Interviewer: The target is a Mur ligase family glutamate ligase domain protein from Ecdysozoa, possibly just one domain: MLAVAAVVQSLGLDLSKLPLALENFGVTKGRGSIHKAKYNGKCVHLIDDFYNANPASMKAAIRTLGTYSNRRKVALLGDMLELGNESVMFHTKLLDFIIECGTNKVYAVGKFMLELYRILPSNIKGTHFSDTNQPKSDLSNIVQNNDVILVKGSRGMEMNLIVQRFIVEY

The starting binder is a nanobody, numbered sequentially along its chain: EVQLVESGGGLVQTGDSLRLSCAASGSLSSNVLMAWFRQAPGKQRELVARVESDGDTGYADFAKVRFTISRDTAKQTVYLQMSSLRPEDTAVYYCAVIQGVYKYWGQGTQVTVSS

Backbone model:
Amino acid sequence: MLAVAAVVQSLGLDLSKLPLALENFGVTKGRGSIHKAKYNGKCVHLIDDFYNANPASMKAAIRTLGTYSNRRKVALLGDMLELGNESVMFHTKLLDFIIECGTNKVYAVGKFMLELYRILPSNIKGTHFSDTNQPKSDLSNIVQNNDVILVKGSRGMEMNLIVQRFIVEY
Amino acid sequence: EVQLVESGGGLVQTGDSLRLSCAASGSLSSNVLMAWFRQAPGKQRELVARVESDGDTGYADFAKVRFTISRDTAKQTVYLQMSSLRPEDTAVYYCAVIQGVYKYWGQGTQVTVSS
Repeated sequence: MLAVAAVVQSLGLDLSKLPLALENFGVTKGRGSIHKAKYNGKCVHLIDDFYNANPASMKAAIRTLGTYSNRRKVALLGDMLELGNESVMFHTKLLDFIIECGTNKVYAVGKFMLELYRILPSNIKGTHFSDTNQPKSDLSNIVQNNDVILVKGSRGMEMNLIVQRFIVEY
Repeated sequence: EVQLVESGGGLVQTGDSLRLSCAASGSLSSNVLMAWFRQAPGKQRELVARVESDGDTGYADFAKVRFTISRDTAKQTVYLQMSSLRPEDTAVYYCAVIQGVYKYWGQGTQVTVSS
């Protein structure tokens, strides 16, 4: 999927239209599709990239979110599990990437993401949640009409439960 | 690949109760969301109630008092208990299963509530 994005960019195409281009080609392997979704009357777009998360896939997903330059970009990020003694460092190092890619709001889920949350600049700092139950109940405060939303974390964080809330209402 | 079969609809009187059932089959994960929707003639399909894999439920405002959603995970079945039915509840009721980003629909079952 990253190779397709690089090819699109090298051809001088507008990266903000990349999800439409991928949709038109029917490419879904290795990169999530964008899905229309709805919550409480608000129309949003979900990036379907909630596969198991590691530092590389998380950075790639944040970069993909950043390609939507004309929309508010919201990231709901859950812990990357099984990273061992360097877990805190892997989470906090996402900060520079998040800022570089123009993310507008970050919501954090889990104990390692708490450490990233603590260092977020105030202008992009959302809320920290200990698990997925609270963001599921607080989506009306998280989303705005026309948002592009990334939901991603390790499989054990069950971030798919948040995604299903958006899909059921659409 | 996922199939949903609703049952329990019919013609009833105002004030009656009905219980809808939906049996799901096929390749389902254990953490799917199950839901009931309804569509009255000339109206858009609307969510009635949802139940998640952890038992969490949610209801549309019109359903909060009179309807109860429940599920039997072992049978892969979702139920909608409807009480104190009113003529405005007349609609085709659809079962839905959400698995990740995919939504699957049943064929629908008609509920008609006469005055």

Where do they meet?

Designer: Mainly along the target helix bearing Q164, R165, I167 and V168. Binder L33, F37 and I98 rest against it, while the acidic CDR2 loop pairs with target K136 and R165. In CDR3, V101 reaches target H35, D48 and F50. All structures and binding outcomes here are computed predictions, not assay results.

Interviewer: Are the binder swaps L33I, R50K and G100R harmful or helpful?

Designer: Harmful, by prediction. Binder I33 keeps leucine's contacts, and K50 trades an unfavorable neighbor, target R165, for a salt bridge to E169. However, binder R100 brings positive charge near target R155, and framework F37 loses target V168. Those costs may outweigh the new bridge.

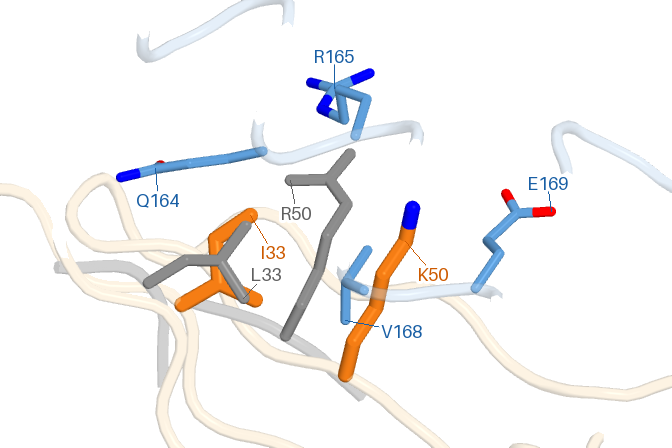
R50K and L33I, with old side chains gray, new ones orange, and target Q164, R165, V168 and E169 blue. In every panel, a dashed line is a polar contact in that particular model; some don't hold up in repeat predictions, and the text doesn't count them.

Interviewer: Is the variant with L33V, E52S and G100L predicted to bind better?

Designer: No, worse. Binder L100 gains target F50, but the shorter V33 loses target V168, and neutral S52 gives up the salt bridges to target K136 and R165. The binder also shifts, so the blame is hard to divide.

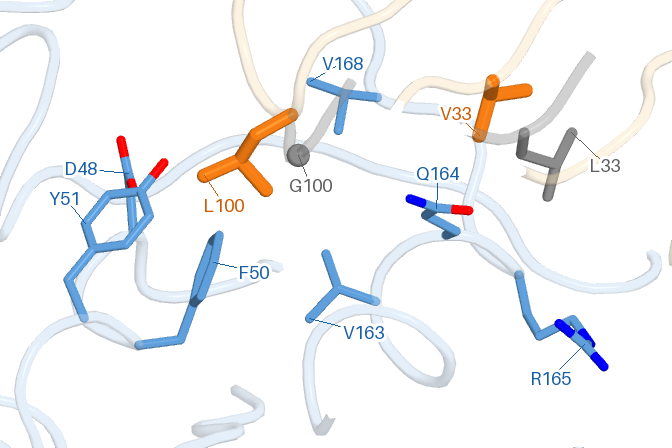
G100L and L33V with target F50, Q164, R165 and V168.

Interviewer: Your verdict on L33S alone: help, hindrance or neither?

Designer: A large predicted hindrance, leaving no reliable placement on the target. This CDR1 leucine lies against target Q164 and V168, and a small, polar serine probably cannot replace its hydrophobic packing.

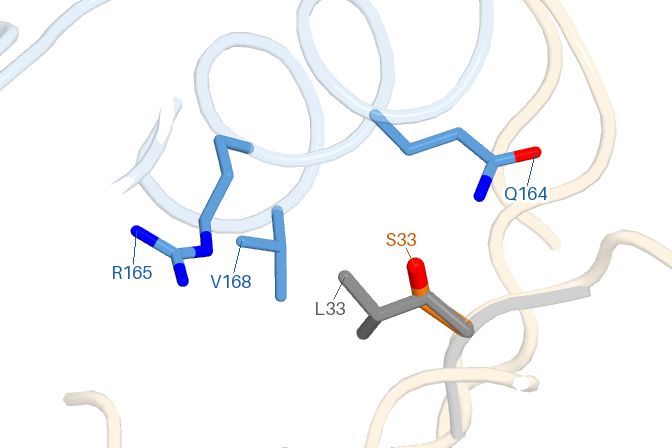
L33S overlaid on the starting pose, with target Q164, R165 and V168.

Interviewer: Does E52D harm or help the complex?

Designer: It is predicted to help, and this variant becomes the parent, the design later swaps build on. The shorter CDR2 acid keeps its salt bridges to target K136 and R165 and now touches L161. Binder D56 also gains a bridge to target K136, though binder G100 loses its backbone hydrogen bond to target Q164. Aspartate may let the acidic loop fit the basic patch better.

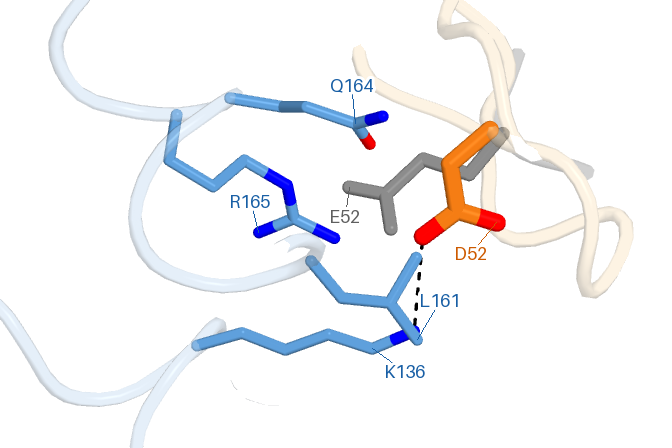
E52D with target K136, L161, Q164 and R165.

Interviewer: Should N31S with I98F give a better binder?

Designer: No, it is predicted far worse, with no trustworthy pose. In the parent, N31 makes a backbone hydrogen bond to target Q164, and I98 nestles against target Q164, I167 and V168. Phenylalanine may be too bulky there, but this step doesn't isolate it.

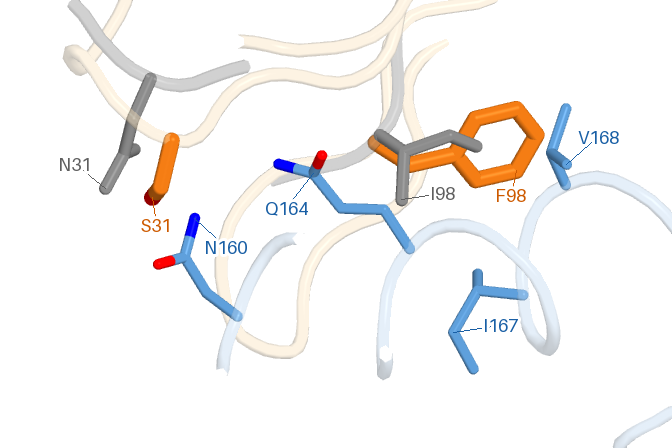
I98F and N31S overlaid on the parent's pose, with target N160, Q164, I167 and V168.

Interviewer: How do you judge L28I, N31D and I98V together?

Designer: A predicted help, and all three carry forward. In CDR1, D31 keeps the backbone bond to target Q164 and adds a hydrogen bond to N160, a plausible gain. Binder V98 covers the same helix residues with less bulk, while position 28 has no steady contact either way. Binder K103 loses packing against target I167 and V168.

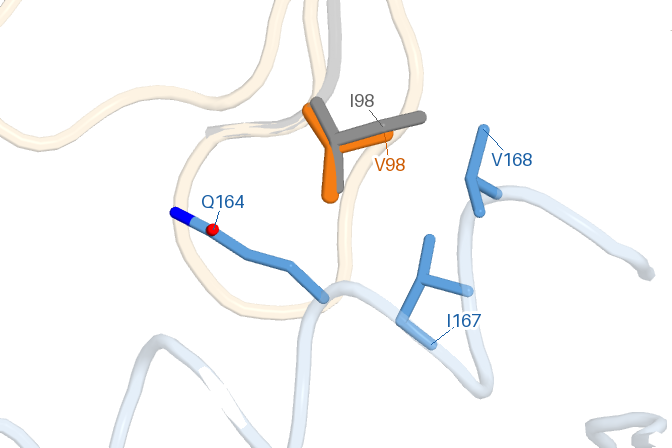
I98V with target Q164, I167 and V168.

Interviewer: Is D56M harmful or helpful?

Designer: Harmful, in the model. Binder D56 forms salt bridges with target K136 and R165, whereas methionine only grazes those two and S137. This patch appears to reward negative charge over a longer hydrophobic chain.

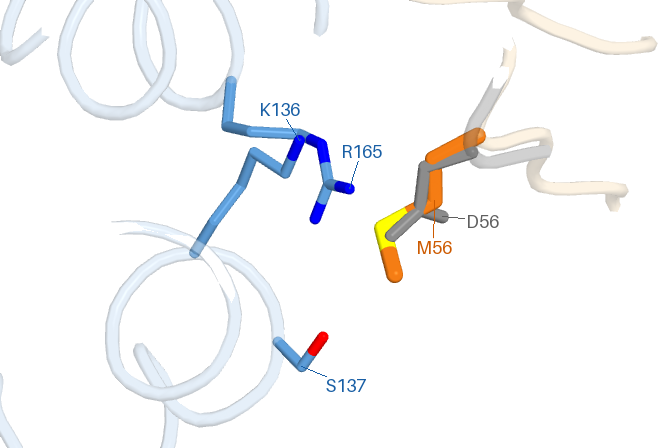
D56M with target K136, S137 and R165.

Interviewer: Are D31N, V98I and Y102N expected to improve binding?

Designer: No, the prediction is far worse. Restoring binder N31 removes the hydrogen bond to target N160, while I98 keeps valine's partners. Binder N102 loses the tyrosine's contact with target H35. The pose moves too, and binder D56 loses its bridge to target K136, so several losses may add up.

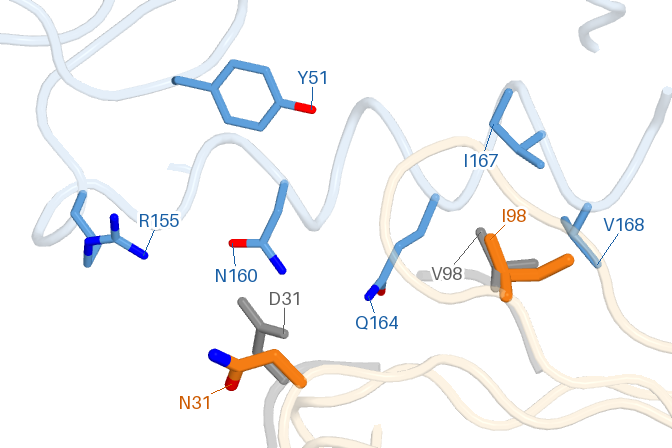
V98I and D31N with target N160, Q164, I167 and V168.

Interviewer: D31F, S53Y and V98L: help, hindrance or neither?

Designer: A major hindrance, with no convincing complex predicted. Phenylalanine cannot make aspartate's hydrogen bond to target N160. Tyrosine replaces a serine that just brushes target L161, and leucine reshapes the contact with the helix. All three add bulk, so crowding is possible.

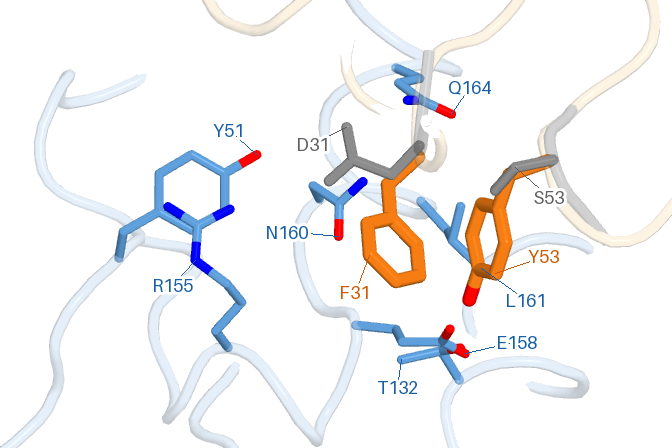
D31F and S53Y overlaid on the parent's pose, with target E158, N160, L161 and Q164.

Interviewer: Do D52Q and G100V harm or help?

Designer: They are predicted to harm it greatly, leaving the pose uncertain. Glutamine removes the charge that pairs binder D52 with target K136 and R165. Valine adds a branched side chain where CDR3 skims target F50, V163 and I167, and might strain the loop.

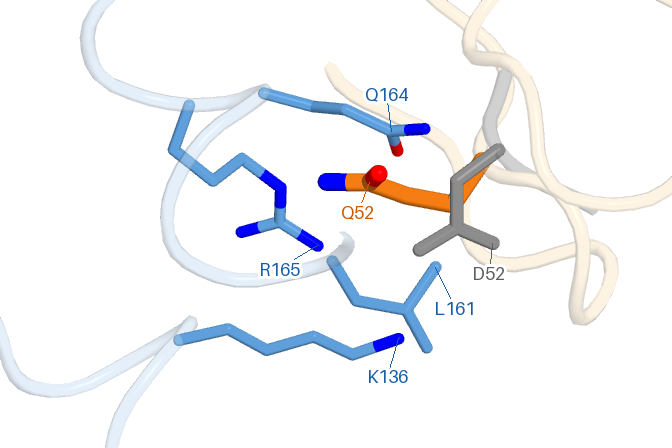
D52Q overlaid on the parent's pose, with target K136, L161, Q164 and R165.

Interviewer: Is the D31Y, L33M and G100R variant the better predicted binder?

Designer: No, far worse. Binder M33 adds contact with target R165, and R100 lies against target F50, but Y31 loses the hydrogen bond to target N160. Removing an acid and adding a base may suit this site poorly, though the contacts don't fully explain so large a drop.

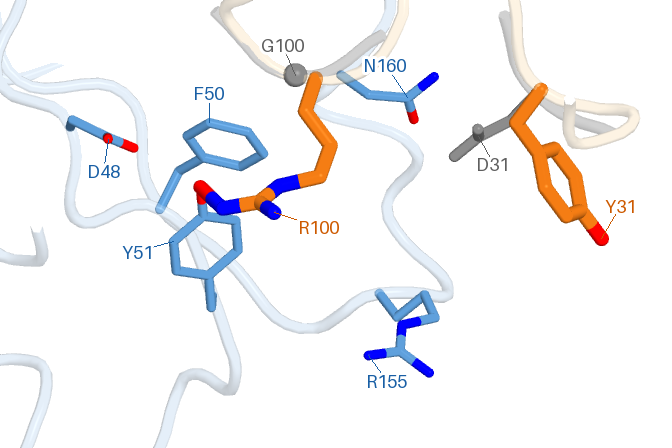
G100R and D31Y with target D48, F50, Y51, R155 and N160.

Interviewer: What is your verdict on D31N, L33I and V98F?

Designer: A severe predicted hindrance, without a dependable pose. The swaps alter the parent's link to target N160 and its packing around Q164 and V168. Phenylalanine at binder position 98 again suggests limited room, but again it comes with other changes.

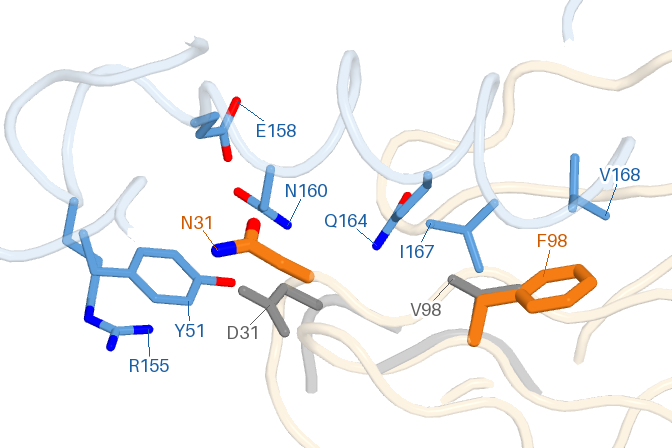
D31N and V98F overlaid on the parent's pose, with target N160, Q164, I167 and V168.

Interviewer: Are V101Y and Y102K harmful or helpful?

Designer: Helpful, by prediction, and both enter the parent. Binder Y101 keeps valine's contacts with target H35, D48 and F50, gives up I167, and reaches L46, I47 and V163. It also hydrogen-bonds to the target backbone at I47 and D49. Binder K102 loses target H35 and only brushes I167. Tyrosine's ring and hydroxyl plausibly suit this pocket, although neither swap is tested alone.

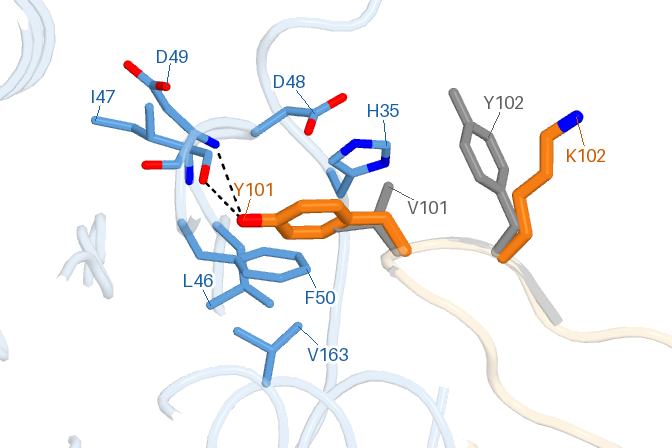
V101Y and Y102K with target H35, L46, I47, D48, D49, F50 and V163.

Interviewer: Should D54W, Y101L and K103I bind better than that parent?

Designer: No, the variant is predicted far worse and cannot be placed reliably. Each swap removes a polar group from a binder residue with polar contacts: D54 pairs with target K136, Y101 bonds to the pocket's backbone, and K103 bonds to the backbone of target I167, V168 and Y170. Hydrophobic replacements probably cannot compensate.

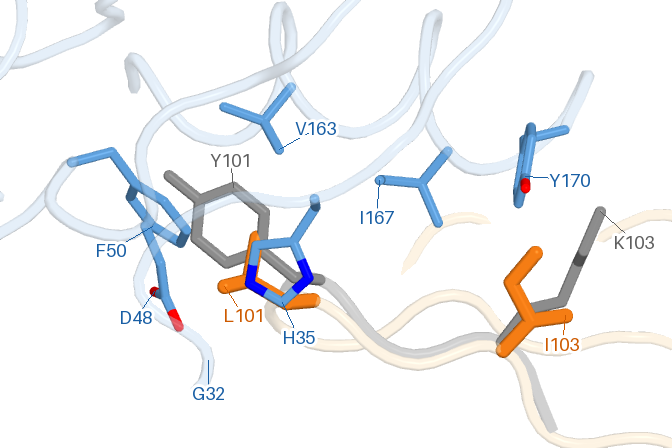
Y101L and K103I overlaid on the parent's pose, with target H35, F50, I167 and Y170.

Interviewer: Would you call L33P, S53N and Y101R a help, a hindrance or neither?

Designer: A large computed hindrance, with no clear binding mode. Proline may distort the binder backbone facing target Q164 and V168, while arginine puts a flexible, charged chain where tyrosine's ring fits. Binder S53 has little contact to lose, though its share is unknown.

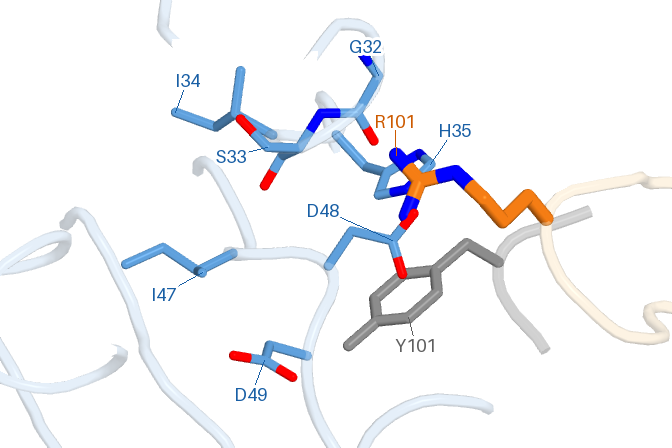
Y101R overlaid on the parent's pose, with target H35, I47, D48 and D49.

Interviewer: Is L33G with G100S harmful or helpful?

Designer: Very harmful in the prediction, and no credible pose emerges. Glycine strips away the side chain covering target Q164 and V168, echoing L33S. Serine at binder position 100 may also restrict the loop.

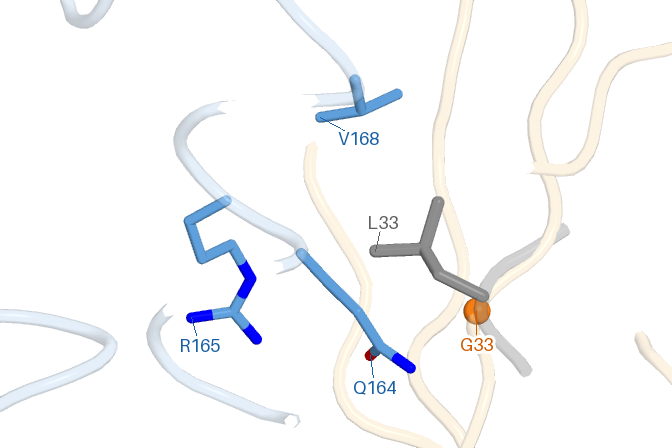
L33G overlaid on the parent's pose, with target Q164, R165 and V168.

Interviewer: Which design comes out best overall?

Designer: The one carrying L28I, N31D, E52D, I98V, V101Y and Y102K. It is predicted to bind far better than the start, with a confidently modelled interface: EVQLVESGGGLVQTGDSLRLSCAASGSISSDVLMAWFRQAPGKQRELVARVDSDGDTGYADFAKVRFTISRDTAKQTVYLQMSSLRPEDTAVYYCAVVQGYKKYWGQGTQVTVSS

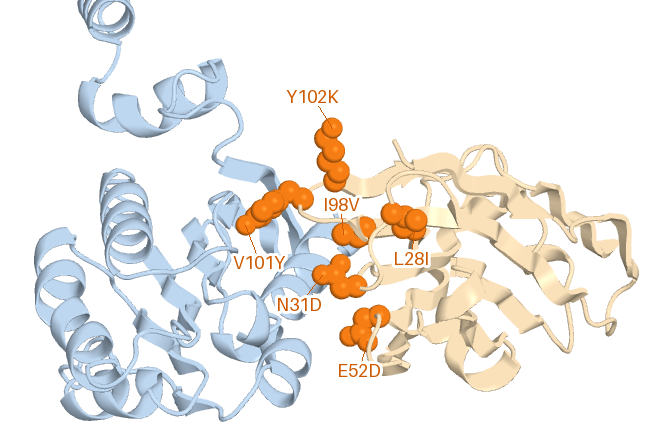
The final complex, with the target pale blue, the binder pale orange, and side chains that differ from the start as orange spheres.

Interviewer: So what does this target want from a binder?

Designer: The predictions favor aspartates at binder positions 52, 54 and 56, facing the basic patch of target K136 and R165, and another at 31 to reach target N160. Against the helix around target V168, they favor hydrophobic packing from binder L33, F37 and a compact V98. In CDR3, they favor Y101 in the pocket by target H35 and F50, with K103 bonding to backbone at the helix's end.

They disfavor shrinking binder L33 or neutralizing the CDR2 acids. Aromatics at binder positions 31 or 98, and replacements for G100 or Y101, also look unpromising, though that evidence comes only from combined swaps.